A binder for this site has to deal with oily and charged chemistry side by side. The target, an ECF-subfamily RNA polymerase sigma-70 factor from Pseudomonadota, presents helices bearing leucines and aromatic rings, bordered by arginines, lysines and acidic side chains. The problem is to cover the nonpolar surface while giving the polar groups around it suitable partners.

The target sequence: MQARTQEEALVLKAQAGDERAFAVLYRAYQPSLVKFAFRMLRNEAAAFDAVQEAWLMVARTLGKLHHPGMFRARIFKAVRWRALDQLRKRPNEPLSFEEDGVVEPAASVGAMDGRVTRHQLRALIGRLPDVEQQAIYLFYLEDMKLEEISAVLDVPVGTVKSRLNRARGRLQAQVRAEEGELA

The starting design, a 71-residue minibinder: MSKFKGKKLKDMTAEELKERALENLDKTDDDYDGPLIVFTEDEEPIMYPRASGKIKGESAKEIRRKKIKNL

In silico complex, binder last:
């Protein structure tokens, strides 16, 4: 709650030309944006380029943002748009793979989710369809409201809800299959 | 939570993880009985399994809330 109010104040200051406020926003979001782009592009240099282009686009149009509470949706949308544009330009390269890339021996998970490790769960998330994977990360990692995710993914809220439901169902089924194999 | 605050997984207590799971539960519909996912500050996912069992007069969310509190 309080952090969102502080973010909105920073956005208003940045809209008024406060470069320090913009720099705080940049530093706060840069790591998450690069990881988000990397999950799509599976290439560090391409991910960084997409994020840089997104920041330039957002900086040029920040004064036109009518709702400061939609700032992070705006920047994530710009990143996603630039990443999709890069994927369209690389038709002969493999599309995105799982973010983890490496399956390590299991470490015990501290929650009540059974025998599935954190590394295995991350890999399972990476096997979801891209749009479901994106919905999961935006909802649970970035703590976005459904309306923000709808804006980032450019789909109705109902579609966001259905993607989340399908993603969670696939993960539950996969976790149960992994438990059966280990048992 | 906010990009301006956070803790690493190794710095989180079991109670802090439960509170985050409850926050994520509160974002779901009252009849949601599926798994809950929590990302820690080091971006590691944890999954709490779906609710099981039914109690007359309680929503799936309330059953799930009680189970999380009792972990």
């Amino acid at each position: 709650m309080q952090a969102r109010t502080q973010e909105e104040a920073l956005v208003l200051k940045a809209q008024a030309g406060d470069e320090r406020a913009f720099a705080v926003l940049y530093r706060a979001y840069q790591p998450s944006l690069v990881k988000f782009a990397f999950r799509m592009l599976r290439n560090e240099a391409a991910a960084f380029d997409a994020v840089q282009e997104a920041w330039l686009m957002v900086a040029r149009t920040l004064g036109k943002l009518h709702h400061p509470g939609m700032f992070r949706a705006r920047i994530f949308k710009a990143v996603r748009w630039r990443a999709l544009d890069q994927l369209r330009k690389r038709p002969n390269e493999p599309l995105s793979f799982e973010e983890d890339g490496v399956v390590e021996p299991a470490a015990s998970v501290g929650a009540m989710d059974g025998r599935v490790t954190r590394h295995q769960l991350r890999a399972l998330i990476g096997r979801l369809p891209d749009v479901e994977q994106q919905a999961i990360y935006l909802f649970y990692l970035e703590d976005m409201k459904l309306e923000e995710i709808s804006a980032v993914l450019d789909v109705p809220v109902g579609t966001v809800k259905s993607r989340l439901n399908r993603a969670r169902g696939r993960l539950q089924a996969q976790v149960r299959a992994e438990e059966g194999e280990l048992a | 939570m906010s990009k301006f605050k956070g803790k690493k997984l190794k710095d989180m207590t079991a109670e802090e993880l439960k509170e985050r799971a409850l926050e994520n539960l509160d974002k779901t519909d009252d009849d949601y009985d599926g798994p809950l996912i929590v990302f820690t500050e080091d971006e590691e996912p944890i999954m709490y399994p779906r609710a099981s069992g039914k109690i007359k007069g309680e929503s799936a969310k309330e059953i799930r809330r009680k189970k999380i509190k009792n972990l």

All structures and all changes in binding described here came from computation, and none from experiment.

In the starting model, the binder's two strands laid Ile37, Phe39, Pro45 and Met47 against the target's helices, while its Glu43 and Glu44 formed salt bridges. Each new design was made from the running best and compared with it.

## Design 1: Phe39Tyr + Leu71Tyr

Phe39Tyr + Leu71Tyr was expected to reduce affinity sharply. The binder's Phe39, on the first strand, had rested against the target's Tyr137, Tyr140 and Leu141, whereas Leu71, at the end of the chain, had no lasting contact. The variant could not be placed reliably on the target. An added hydroxyl may have been costly in that nonpolar setting, but the two replacements were not tested separately.

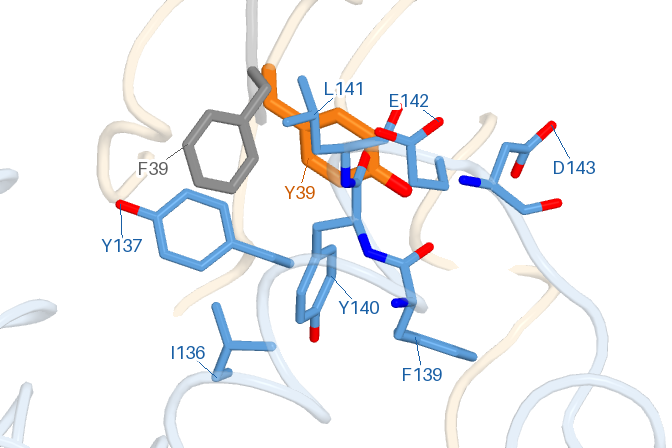
Phe39Tyr, overlaid on the earlier pose near Tyr137, Tyr140 and Leu141, with the old side chain gray, the new one orange and target residues blue. Only one of the repeated predictions is pictured each time, with dashes for its possible hydrogen bonds; the description keeps to bonds found in a majority of the models.

## Design 2: Pro49Thr

With Pro49Thr, the modelled interaction got weaker. The proline, in a binder loop after the second strand, had touched the target's Met112, and with threonine no dependable binding arrangement emerged. Proline restricts the backbone, so replacing it may have loosened the loop as well as removing a nonpolar ring.

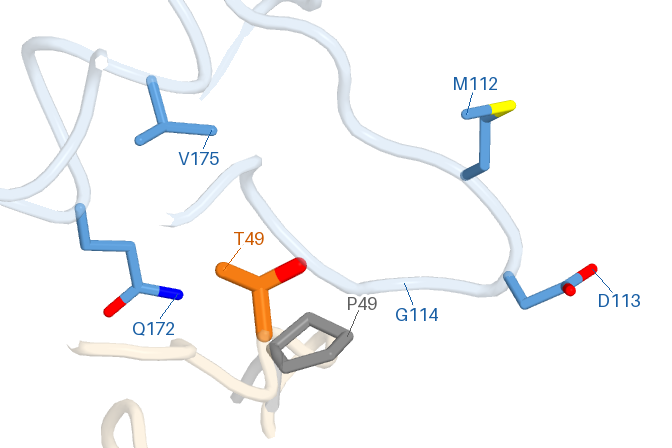
Pro49Thr, with target residues including Met112, Gln172 and Val175.

## Design 3: Leu36Phe

Leu36Phe was expected to enhance affinity, and it became the running best. Leucine at this first-strand position had made no consistent contact, but phenylalanine reached the target's Tyr140. A broad, flat ring plausibly made a better partner for the tyrosine.

The pose also shifted. The binder's Lys5 came against the target's Glu7 and Arg72, its Lys3 lost polar links to Ser32 and Glu142, and its Asn24 stopped packing against Tyr140. The gain may therefore have reflected more than the new ring contact.

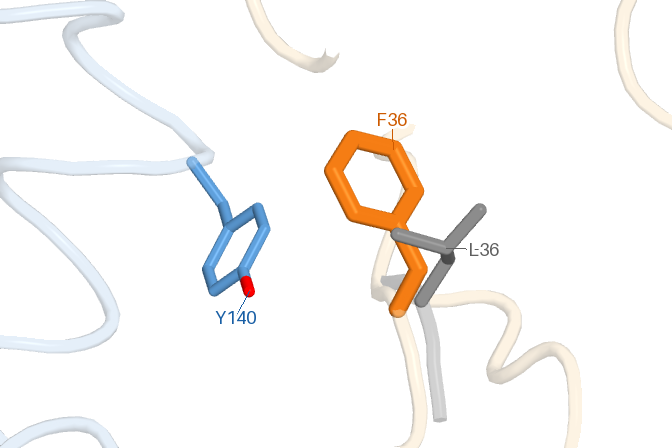
Leu36Phe beside the target's Tyr140.

## Design 4: Met47Phe

The modelled interaction weakened with Met47Phe. On the binder's second strand, methionine had nestled against the target's Leu171, Gln172 and Val175. Phenylalanine kept those neighbours and added Leu121, while the binder's Arg50 gained a backbone hydrogen bond to Gln172. These contacts did not explain the loss, although a flexible methionine may have followed the surface more comfortably than a rigid ring.

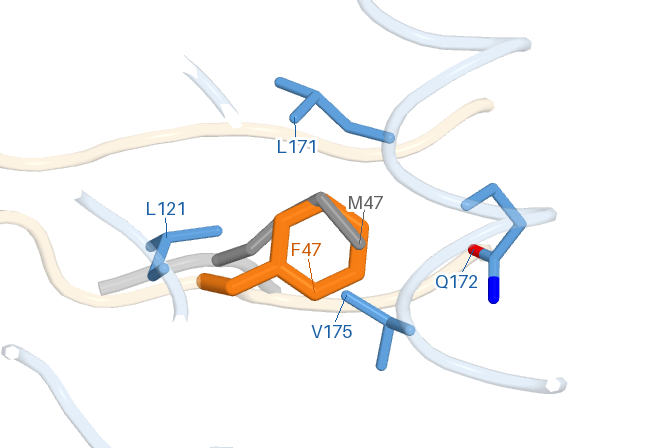
Met47Phe among the target's Leu121, Leu171, Gln172 and Val175.

## Design 5: Asn24Glu + Phe36Leu

Asn24Glu + Phe36Leu was expected to reduce affinity by a wide margin. In the running best, Asn24 on the binder's first helix had hydrogen-bonded to the target's Asp143 and to the backbone of Phe139, while Phe36 lay against Tyr140. The variant's placement was too uncertain for contacts to be assigned.

A charged glutamate cannot donate hydrogen bonds as an amide does, and it could have repelled Asp143. However, the return to leucine also undid an earlier gain, so the glutamate's share of the loss was unknown.

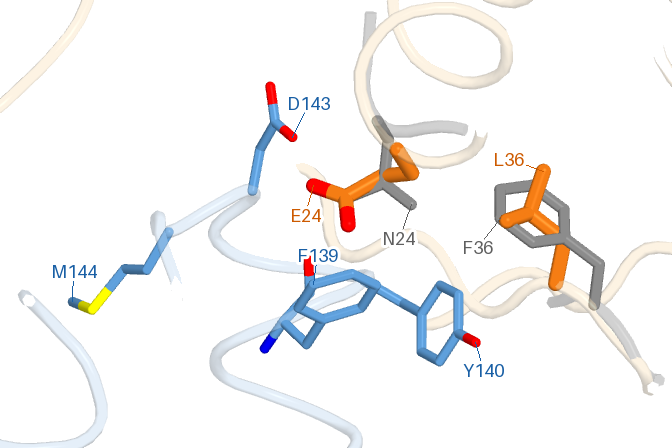
Asn24Glu + Phe36Leu, overlaid on the earlier pose near the target's Phe139, Tyr140 and Asp143.

## Design 6: Phe39Gly

Phe39Gly made the modelled interaction far weaker. Glycine removed the whole side chain that had covered the target's Tyr137, Tyr140 and Leu141, and no trustworthy pose remained. It may also have made the binder's strand less stable. Together with the tyrosine design, this suggested that the patch suited a ring that was both large and nonpolar.

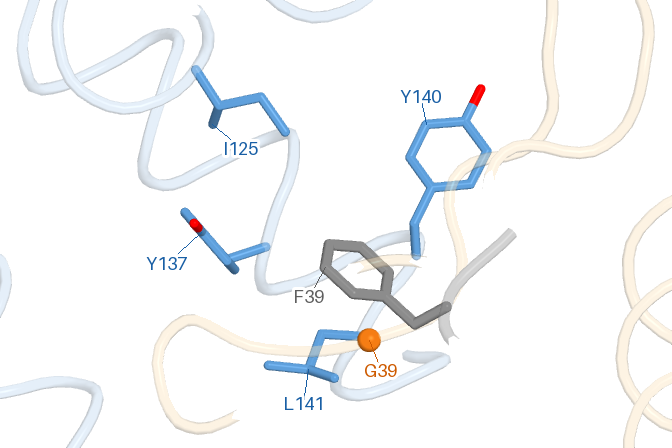
Phe39Gly, overlaid on the earlier pose near the target's Ile125, Tyr137, Tyr140 and Leu141.

## Design 7: Thr28Phe

Thr28Phe was expected to reduce affinity greatly. The small threonine, in the loop after the binder's first helix, had sat against the target's Phe139. With phenylalanine there, the binder's position became uncertain. An aromatic neighbour was no guarantee that another ring would fit, and this one may have lacked room.

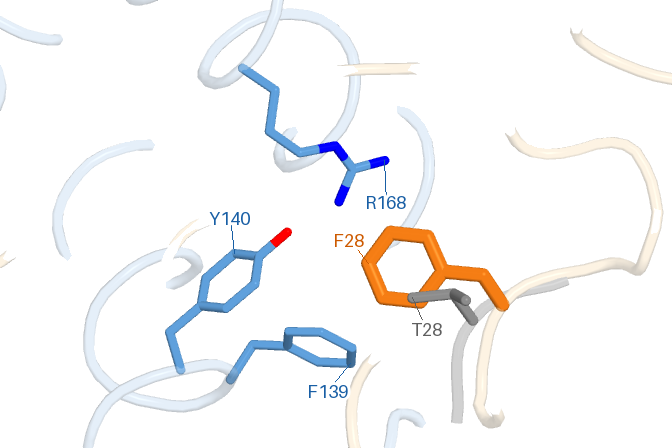
Thr28Phe near the target's Phe139, Tyr140 and Arg168.

## Design 8: Asn24Gln + Lys27Arg

The modelled interaction got stronger with Asn24Gln + Lys27Arg, and both replacements were carried forward. Like the asparagine before it, the binder's Gln24 hydrogen-bonded to the target's Asp143. Its backbone partner on the target switched from Phe139 to Tyr140, and it now packed against Tyr140 and Asp143.

Farther along the same helix, Arg27 kept the lysine's salt bridge to Asp143 and its contacts with Phe139 and Lys145, but lost hydrogen bonds to the backbone of Asp143 and Met144. A longer amide and a retained positive charge plausibly suited this acidic spot, though neither could be credited alone.

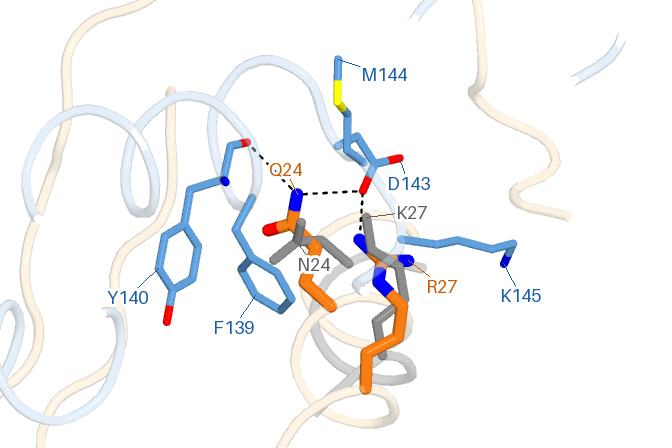
Asn24Gln + Lys27Arg beside the target's Phe139, Tyr140, Asp143 and Lys145.

## Design 9: Arg64Met

Arg64Met was expected to enhance affinity and became the new running best. Neither side chain at this position, on the binder's second helix, made lasting contact with the target. Elsewhere, the binder's Glu23 no longer sat close to the like-charged Asp143, and its Arg27 lost touch with Lys145. Reduced repulsion could have helped, but the contacts gave no clear explanation.

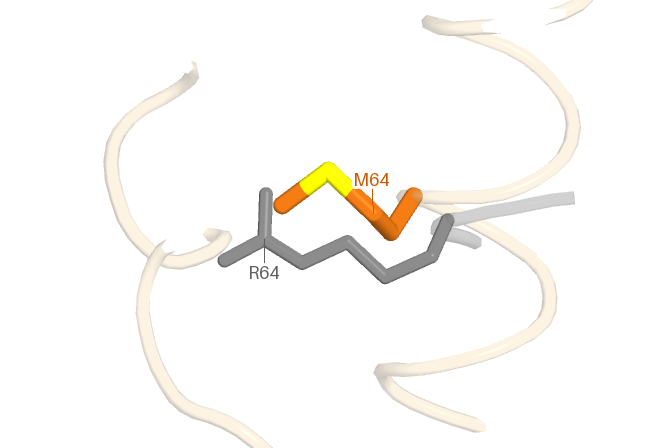
Arg64Met, with no target residue near enough to be drawn.

## Design 10: Pro45Leu

Pro45Leu left the modelled interaction much weaker. Proline on the binder's second strand had fitted against the target's Leu121, Arg122 and Ile125, and leucine retained only Leu121. The pose moved, and the binder's Phe39 lost contact with Tyr137. Since leucine is also nonpolar, proline's compact shape or its hold on the backbone probably mattered here.

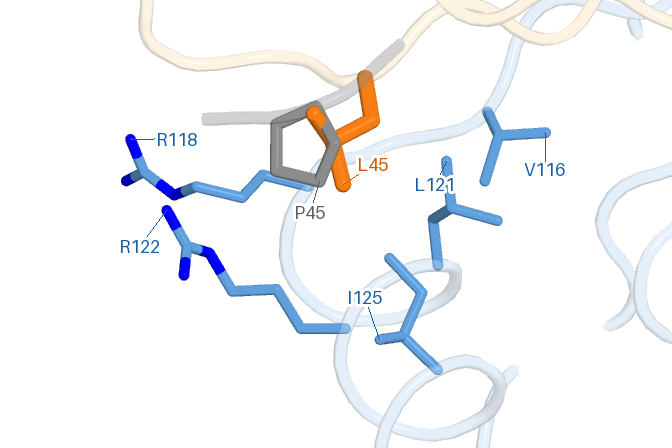
Pro45Leu near the target's Leu121, Arg122 and Ile125.

## Design 11: Phe4Leu + Arg50Ser

Phe4Leu + Arg50Ser was expected to leave affinity about the same, and it was not kept. The binder's Phe4, in the opening loop, had only grazed the target's Asp143, and leucine merely brushed Glu7, Leu10, Val24 and Ala28. Ser50 kept the arginine's backbone hydrogen bond to Gln172 and traded packing for additional hydrogen bonds to Gln172 and Arg176. Either both positions were tolerant or their effects cancelled.

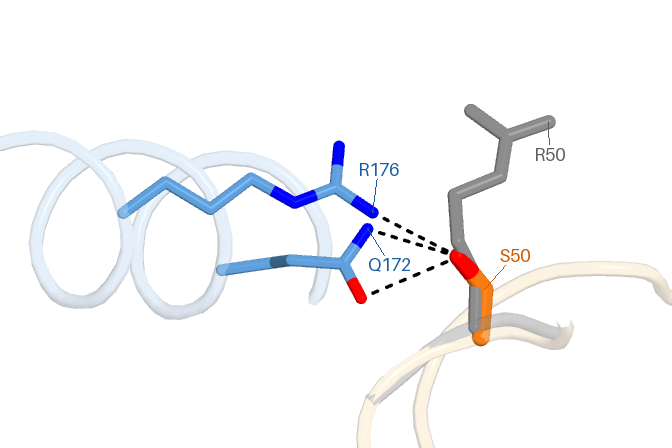
Arg50Ser beside the target's Gln172 and Arg176.

## Design 12: Pro35Ser + Pro45Asp

For Pro35Ser + Pro45Asp, the modelled interaction got far weaker. The binder's Pro35, just before the first strand, had leaned on the target's Arg168 and Gln172, which serine hardly reached. In a shifted pose, Asp45 gained a backbone-to-backbone hydrogen bond with His119 and kept Leu121, but lost Arg122 and Ile125. That echoed the leucine design and again pointed to proline's shape, although the serine may have contributed to the loss.

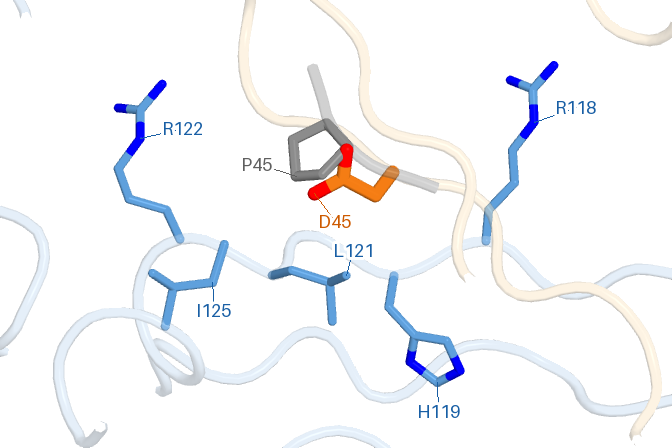
Pro45Asp near the target's His119, Leu121, Arg122 and Ile125.

## Design 13: Lys3Glu

Lys3Glu left the modelled interaction essentially unchanged, so the running best stood. Lysine in the binder's opening loop had skimmed the target's Ala3, and glutamate skimmed Gln6. Neighbouring residues rearranged: the binder's Phe4 gained contacts with Glu7, Leu10 and Leu25, while its Ser2 and Lys5 lost hydrogen bonds. Tolerance of a charge reversal suggested that this position contributed little.

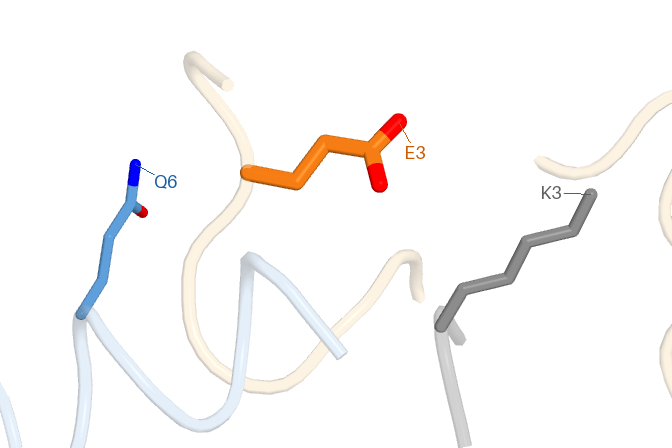
Lys3Glu near the target's Gln6, with the old binder overlaid on the new pose.

## Design 14: Pro35Ile

Pro35Ile was expected to reduce affinity severely. The proline's packing against the target's Arg168 and Gln172 gave way to a complex with no well-defined arrangement. Neither a small polar residue nor a branched nonpolar one had worked here, which suggested that proline helped shape the binder's loop as it entered the strand.

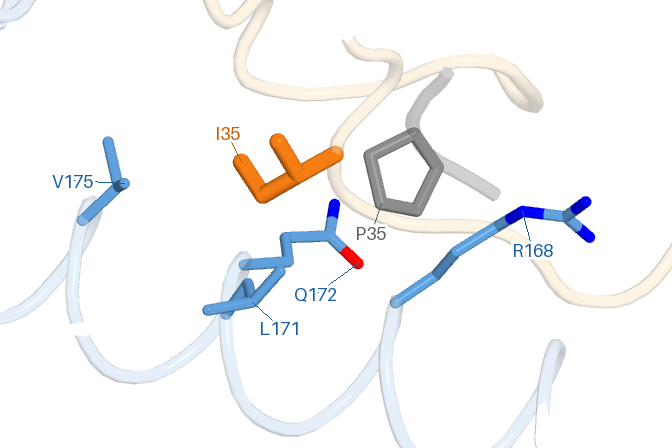
Pro35Ile near the target's Arg168, Leu171, Gln172 and Val175.

## Design 15: Ile37Val + Pro49Ser

The modelled interaction became weaker with Ile37Val + Pro49Ser. On the binder's first strand, Ile37 had touched the target's Ile136 and Tyr140, but the shorter valine reached only Tyr140. Ser49 replaced proline's faint contact with Gln172 by a hydrogen bond, while the neighbouring Arg50 lost its backbone bond to that residue. Reduced packing and a looser loop were both plausible causes, the latter consistent with Pro49Thr.

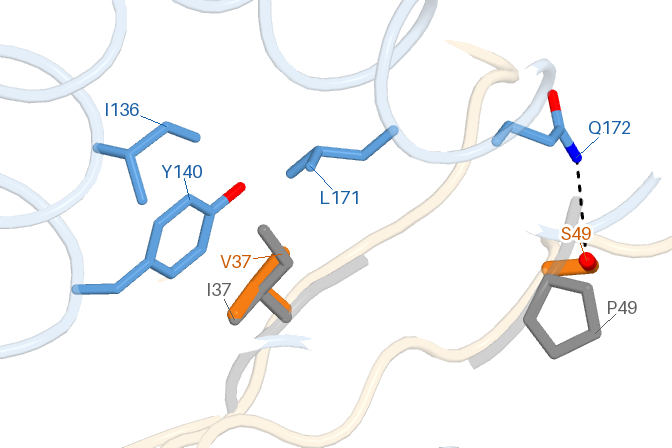
Ile37Val + Pro49Ser near the target's Ile136, Tyr140, Leu171 and Gln172.

## The design in full

The overall best was Design 9, carrying Asn24Gln + Lys27Arg + Leu36Phe + Arg64Met. It was expected to bind far more strongly than the starting design, and its interface was modelled with confidence.

Its sequence: MSKFKGKKLKDMTAEELKERALEQLDRTDDDYDGPFIVFTEDEEPIMYPRASGKIKGESAKEIMRKKIKNL

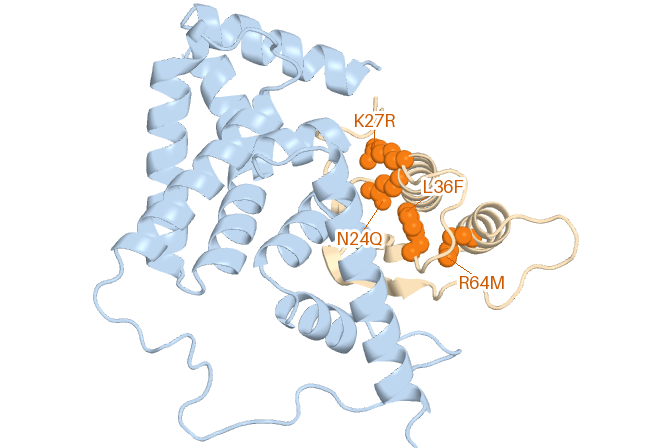
The whole final complex, with the target pale blue, the binder pale orange and side chains that differ from the start as orange spheres.

## What this target wants

The predictions favored nonpolar cover around the target's Tyr140, supplied by the binder's Phe36, Ile37 and Phe39. Beside that patch, they favored a compact proline at binder position 45 against Leu121 and Ile125, and a flexible methionine at 47 against Leu171 and Val175. The binder's prolines at 35 and 49 also appeared worth keeping.

At the polar edge, the favored pairing was a neutral amide at binder position 24 and a positive side chain at 27, both facing the target's Asp143. The binder's Asp29, Asp42, Glu43 and Glu44 met the target's Lys161, Arg118, Lys35 and Arg122 respectively, though those salt bridges went untested. Methionine at binder position 64 was favored for unclear reasons, while positions 3, 4 and 50 seemed more forgiving.

The predictions argued against stripping the ring from binder position 39, putting rings at 28 or 47, and replacing the interface prolines. Less certainly, because they were tried only in pairs, they also discouraged a hydroxyl at 39, an acid at 24 and a shorter side chain at 37.